Client: The target is a thiolase C-terminal domain-containing protein from Actinomycetota.

Target sequence: MPAPDRVFKDQILDAAYAEAGIGPEDLSLAEVYDLSTALELDWYEHLGLCAKGEAEALLRSGATTIGGRVPVNPSGGLACFGEAIPAQAIAQVCELTWQLRGQATGRQVENAKVGITANQGLFGHGSSVIVAR

Starting minibinder: MRFTEVFVDDDGNITVRVYPDEGGPIIIIQAKSADLSDEEIVERIREMLNALGIDAEITIRRIN

Consultant: All the structures and binding effects here come from computation, not measurement.

Client: What happens to binding in the first trial, with K32E and E47R?

Consultant: It likely stays put. On the binder's third strand, Glu32 trades lysine's contact with target His125 for one with Ile12, keeping the backbone hydrogen bond to Gly126. Helix position 47 only grazes the target either way, which may explain why reversing its charge is tolerated.

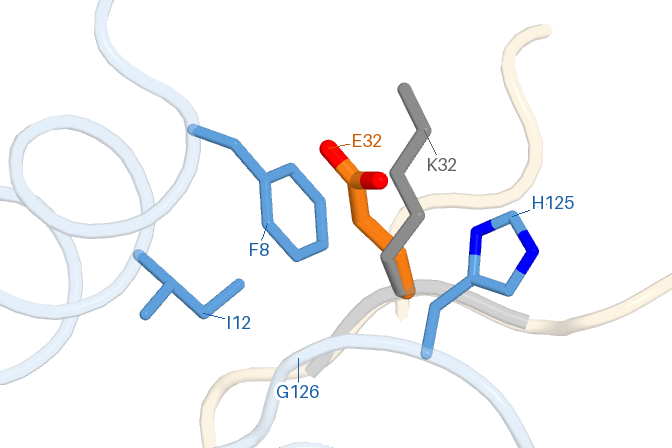
K32E beside target Phe8, Ile12, His125 and Gly126, with the old side chain gray, the new one orange and target residues blue. Here and below, any dashes link polar atoms that lie close in one sampled model; only those that persist from model to model count as bonds in the text.

Client: How does Q30W change affinity for the target?

Consultant: It probably lowers it. Like glutamine, the binder's Trp30 lies against target Ala15 and Ala16 and pairs its backbone with Ser128. The contacts don't explain the drop, though tryptophan may be too bulky beside that helix.

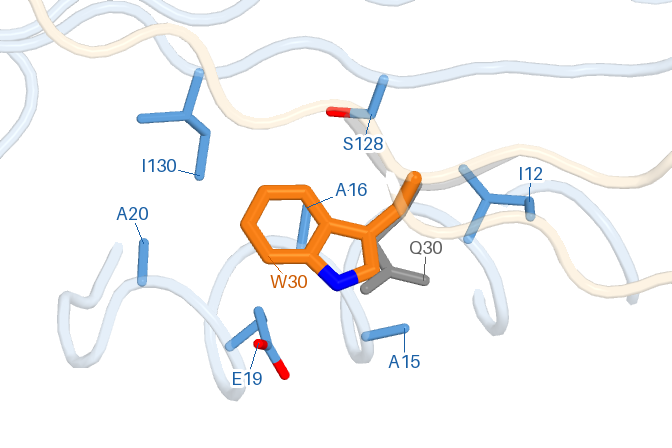
Q30W with target Ala15, Ala16 and Ser128.

Client: Where does I29V with A34I land relative to the reference, still our starting design?

Consultant: On par, by prediction. The shorter Val29 on the binder's strand keeps target Val129 but loses Leu122. In the following loop, Ile34 shifts from target Gly124 to His125 while preserving the backbone bond to Phe123.

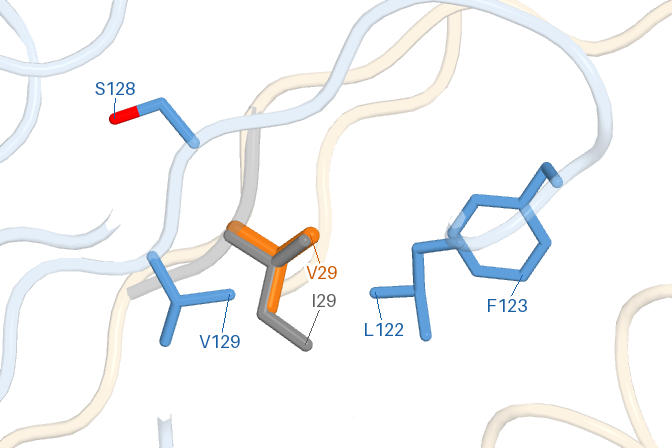
I29V with target Leu122, Phe123 and Val129.

Client: Weaker or stronger: the binder with I29L and K32Y?

Consultant: Weaker, as modelled. Binder Leu29 swaps target Leu122 for Phe123, and Tyr32 adds Phe8. However, the binder's Pro25 leaves Val131, and its Ala34 loses both Gly124 and the backbone bond to Phe123. Those losses at both ends of the strand may outweigh the gain.

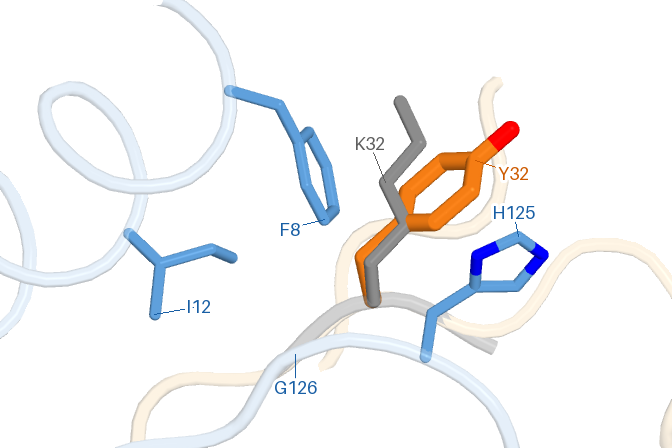
K32Y with target Phe8, His125 and Gly126.

Client: If R44Y and L52K were the only differences from the reference, would binding remain the same?

Consultant: No, it is predicted to decrease. Both sit on the binder's helix. Tyr44 loses arginine's contact with target Pro86 and its hydrogen bond to the Leu122 backbone. Lys52 hydrogen-bonds to Thr97 but gives up Cys94 and brings charge to a largely nonpolar patch. Either could be responsible.

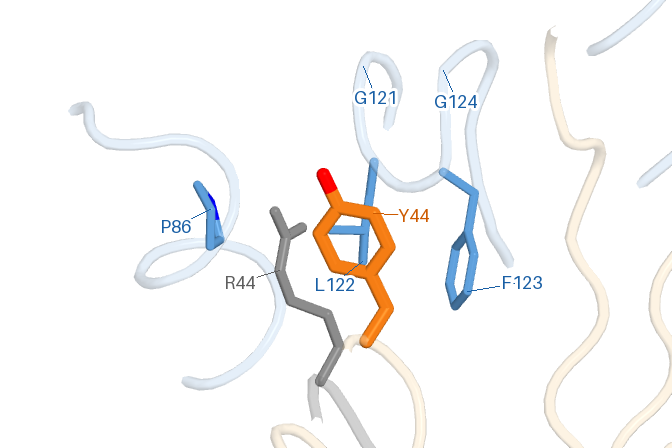
R44Y with target Pro86, Leu122 and Phe123.

Client: What happens to binding with I29W and R44L?

Consultant: It likely goes down. Binder Trp29 touches target Ser127 instead of Leu122, and neighboring Ile27 comes off Val131. Leu44, short and unable to hydrogen-bond through its side chain, makes no lasting contact where arginine reached Pro86, Leu122 and Phe123.

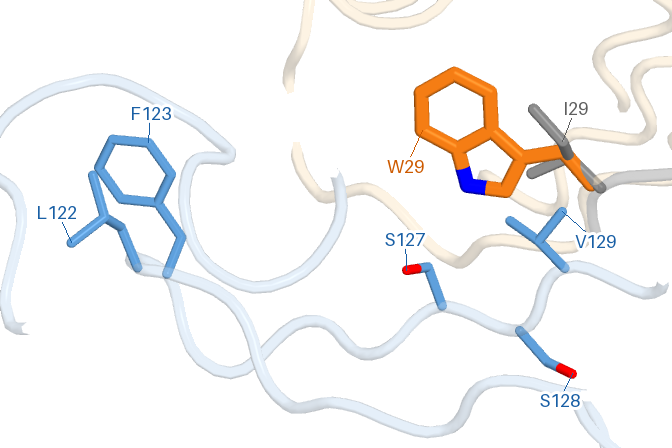
I29W with target Leu122, Ser127 and Val129.

Client: How does I45W change affinity?

Consultant: It probably lowers it. Ile45 on the binder's helix rests against target Phe123, whereas tryptophan only brushes it. Binder Ile27 and Ile29 also lose Val131 and Leu122 respectively, suggesting that the large ring disturbs the packing between helix and strand.

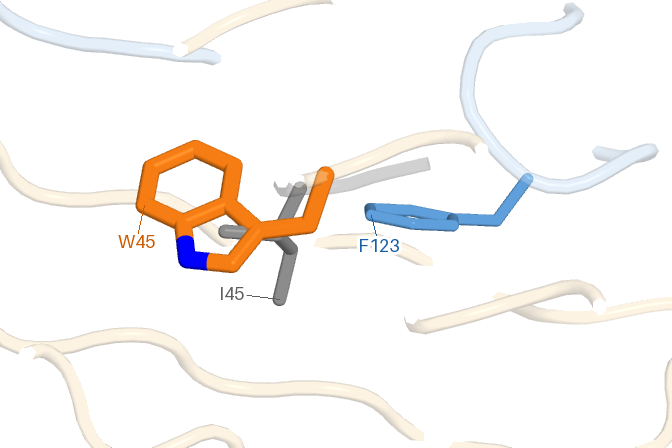
I45W with target Phe123.

Client: Where does the variant with I29K and I45M land?

Consultant: Far below the reference in the predictions. No reliable bound arrangement emerges, so the new contacts are unknown. The original isoleucines covered target Leu122, Val129 and Phe123, and burying a charged lysine there is plausibly costly, though methionine may contribute.

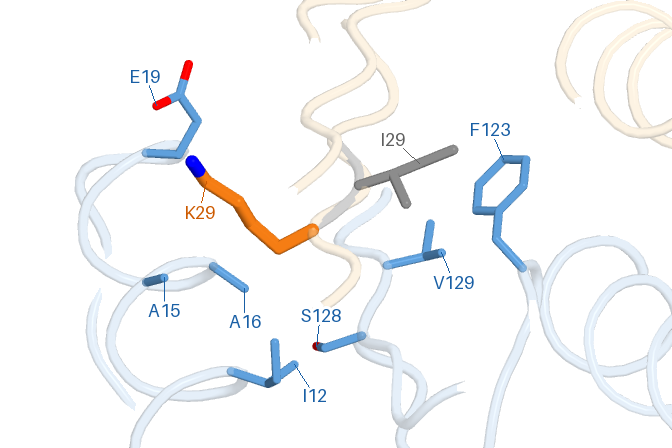
I29K with target Phe123, Ser128 and Val129.

Client: Weaker or stronger with A31L and I41M?

Consultant: Predicted weaker, with the binder's placement too uncertain to read contacts. Its strand residue Ala31 and helix residue Ile41 both met target Phe123, and Ala31 also met Ser127. Leucine may overfill the alanine's space.

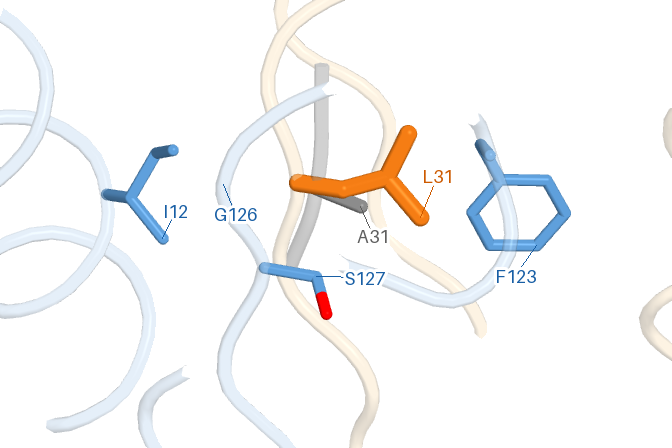
A31L with target Phe123 and Ser127.

Client: If A31G were the only difference, would binding remain the same?

Consultant: Yes, it is expected to stay about level. Gly31 hardly reaches target Phe123 or Ser127, but binder Ile29 shifts from Leu122 onto Phe123, perhaps compensating. The alanine's methyl group seems dispensable.

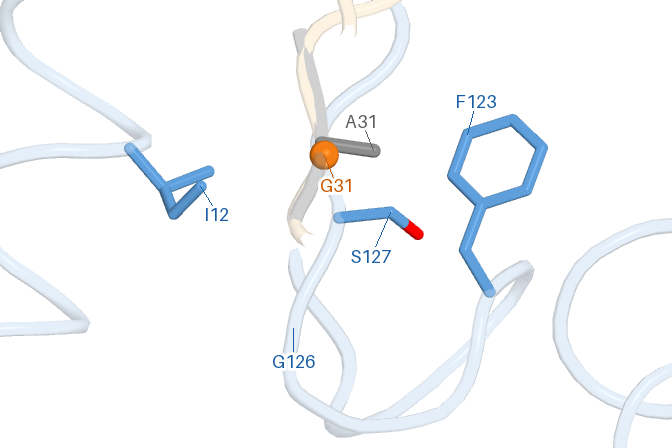
A31G with target Phe123 and Ser127.

Client: What happens to binding with I41M and L52F?

Consultant: It likely falls. Binder Met41 still touches target Phe123, while Phe52 keeps Val93 and Thr97 and exchanges Cys94 for Val131. The contacts offer no clear cause, although a flexible methionine or a bulky ring could fit less snugly.

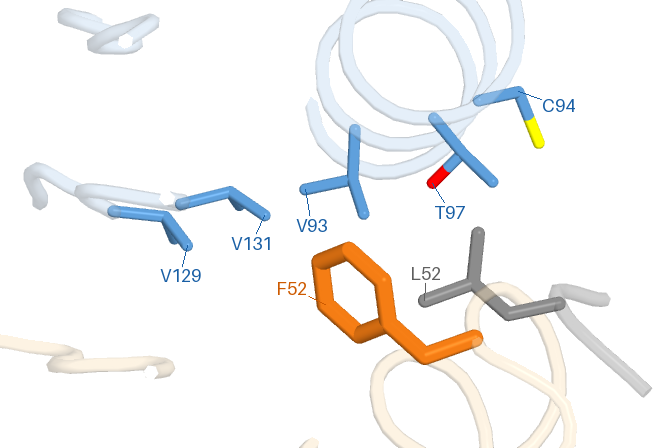
L52F with target Val93, Cys94, Thr97 and Val131.

Client: How does R17M change affinity?

Consultant: It probably raises it. On the binder's second strand, Arg17 formed a salt bridge with target Glu19, and methionine simply lies against that residue. The gain isn't obvious from this, but exposed salt bridges often contribute little because water competes for both charges. This variant becomes the reference.

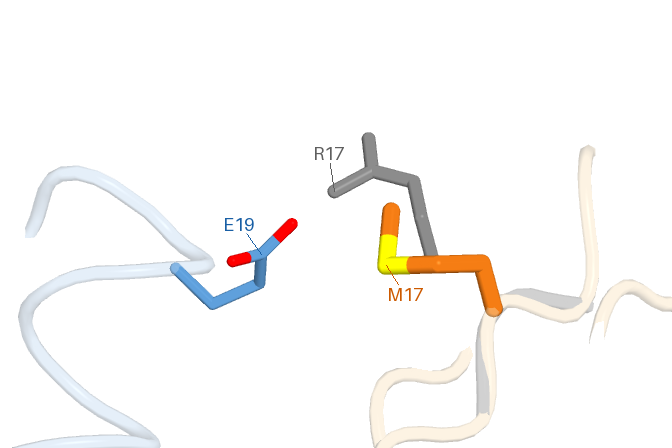
R17M with target Glu19.

Client: Where does adding P25I and Q30V land us?

Consultant: Above the reference, as computed. In the binder's loop, Ile25 reaches target Leu100 and Arg101, where proline touched Val131. Val30 keeps Ala15, Ala16 and the Ser128 backbone bond, and picks up Glu19 as binder Met17 leaves it. Valine suits strands and small nonpolar surfaces, but the credit can't be divided. Both mutations carry forward.

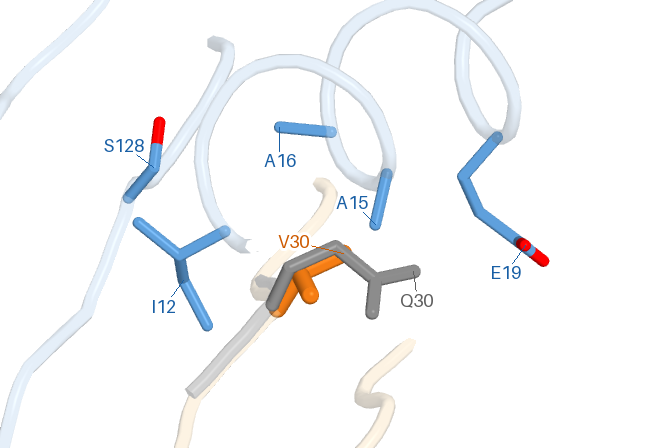
Q30V with target Ala15, Ala16, Glu19 and Ser128.

Client: Weaker or stronger with I26D and R44F?

Consultant: Much weaker, by prediction. At the start of the binder's third strand, Asp26 keeps the backbone bond to target Ala132 but no longer packs against it, and aspartate is a poor strand former. Phe44 retains Pro86 and Phe123 but loses Leu122, hydrogen bond included.

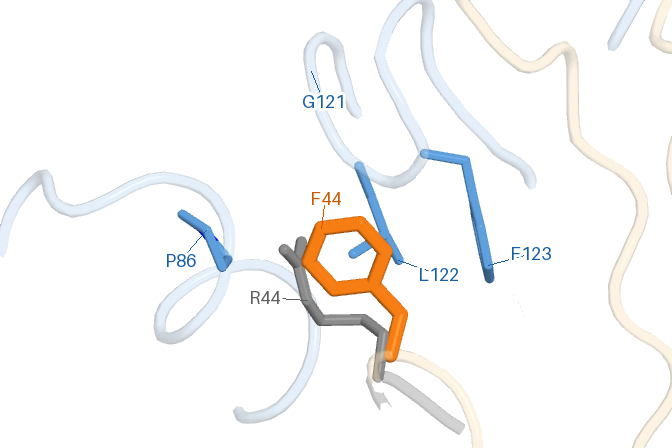
R44F with target Pro86, Leu122 and Phe123.

Client: With I26Q and L52V as the only differences, would binding remain the same?

Consultant: No, it is predicted to increase. Binder Gln26 also keeps just the backbone bond to target Ala132, so that packing appears unnecessary. Val52 retains Val93, Cys94 and Thr97, and its backbone gains a hydrogen bond to Arg101, although binder Met48 loses Ile90. A smaller residue may let the helix end settle closer, but neither mutation is tested alone. Both join the reference.

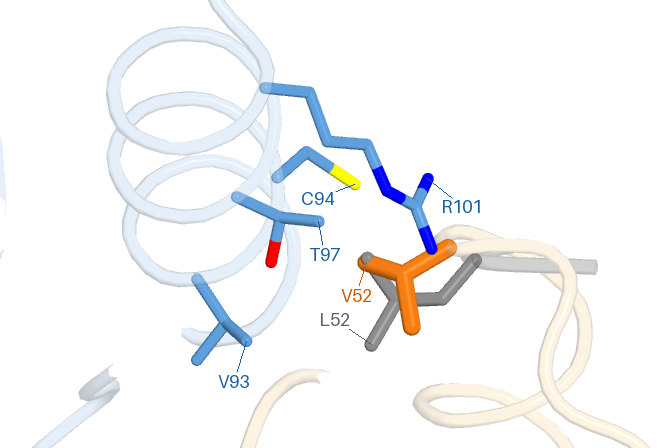
L52V with target Val93, Cys94, Thr97 and Arg101.

Client: What happens to binding with I28L?

Consultant: It likely holds steady. The binder's Leu28 preserves the contacts with target Glu19 and Ala20 and the backbone bond to Ile130, adding some packing on Ile130. These similar side chains seem interchangeable here, and Ile28 stays.

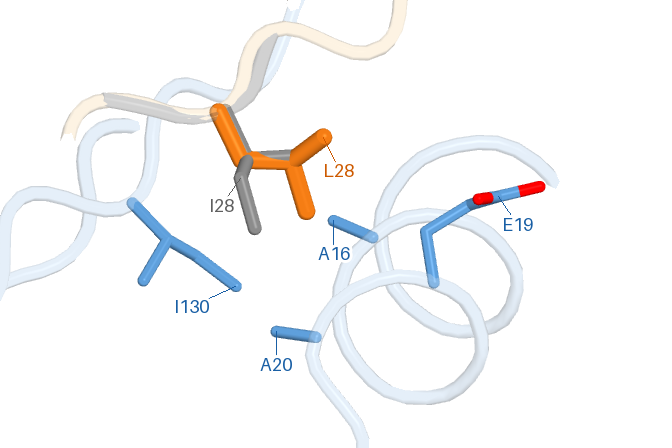
I28L with target Glu19, Ala20 and Ile130.

Client: How do A31E and R44Y change affinity?

Consultant: They probably lower it. Binder Glu31 hydrogen-bonds to the backbone of target Leu122 and Phe123, but Tyr44 keeps only Phe123, and binder Ala34 loses its hold on Phe123 and Gly124. The new bonds may not repay those losses or the cost of burying a charge.

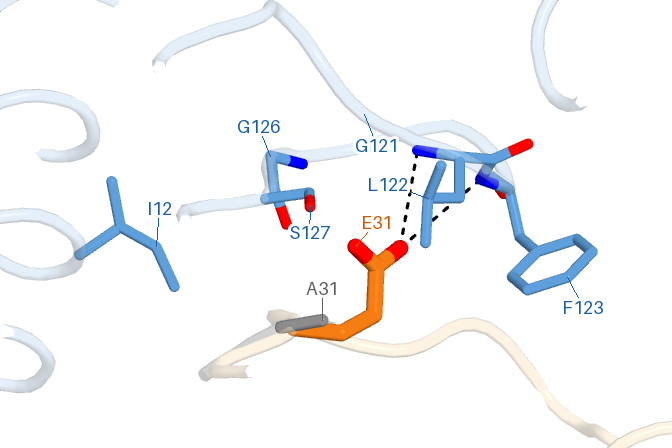
A31E with target Leu122, Phe123 and Ser127.

Client: Where does I41N with I54W land?

Consultant: Below the reference, as modelled. Binder Asn41 still meets target Phe123, but a polar amide is presumably a poorer partner for that ring. Loop position 54 only skims Arg101 before and after. Nearby packing also shifts, with binder Met48 taking over Leu122 from Ile29.

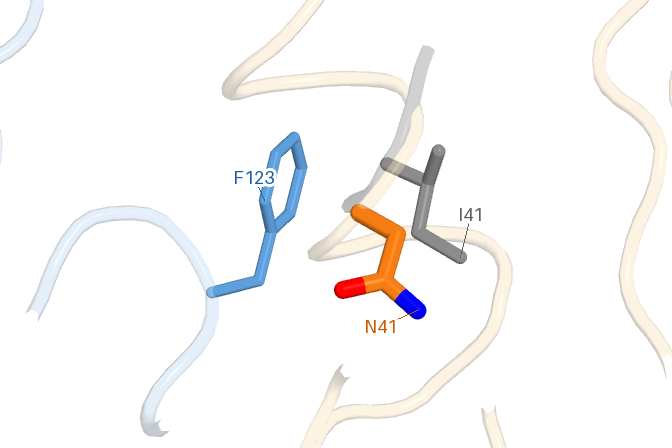
I41N with target Phe123.

Client: Weaker or stronger with A31Q and A34V?

Consultant: Far weaker in the prediction. Binder Gln31 hydrogen-bonds to the backbone of target His125 and Gly126, while the backbone bonds from binder Lys32 to Gly126 and from position 34 to Phe123 disappear. Val34 merely packs against Phe123. Since isoleucine was tolerated at 34, I suspect glutamine disrupts the pairing.

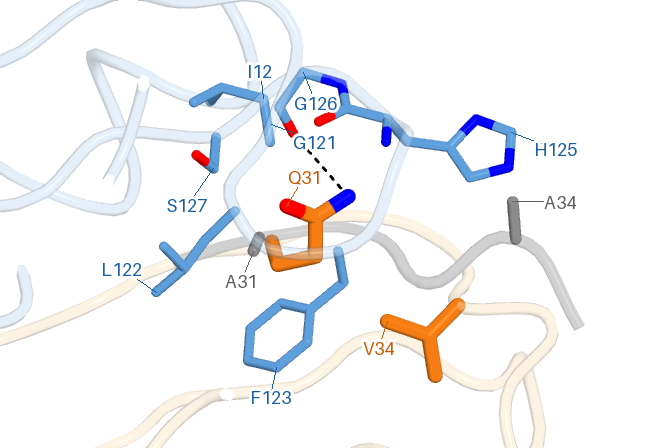
A31Q and A34V with target Phe123, His125 and Gly126.

Client: Which design is best overall?

Consultant: The one combining R17M, P25I, I26Q, Q30V and L52V. It is predicted to bind far better than the start, with a confidently modelled interface.

Final sequence: MRFTEVFVDDDGNITVMVYPDEGGIQIIIVAKSADLSDEEIVERIREMLNAVGIDAEITIRRIN

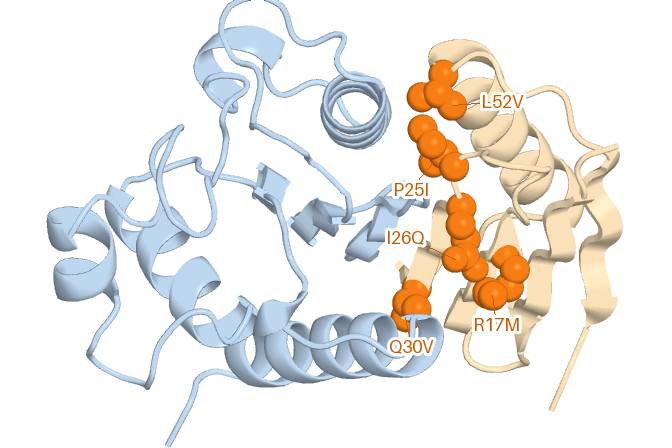
The final complex, with the target pale blue, the binder pale orange and the side chains that differ from the start as orange spheres.

Client: So what does this target want from a binder?

Consultant: The predictions favor a strand that extends the target's sheet, with binder positions 26, 28, 30 and 32 pairing with target Ala132, Ile130, Ser128 and Gly126. Moderately sized aliphatic residues suit 28 to 30, and alanine or glycine suits 31. Target Phe123 is best surrounded by nonpolar binder residues, including Ile14, Leu36, Ile41 and Ile45, with Arg44 bonding to the neighboring Leu122 backbone. At the edges, the favored design has methionine at 17, isoleucine at 25, glutamine at 26 and a compact valine at 52.

They disfavor tryptophan at 30 or 45. Designs that enlarge 31, replace Arg44 or Ile41, or put lysine or an aromatic at 29 or 52 also fare worse, though each carries a second mutation. Above all, the predictions favor preserving the backbone pairing and the close fit around Phe123.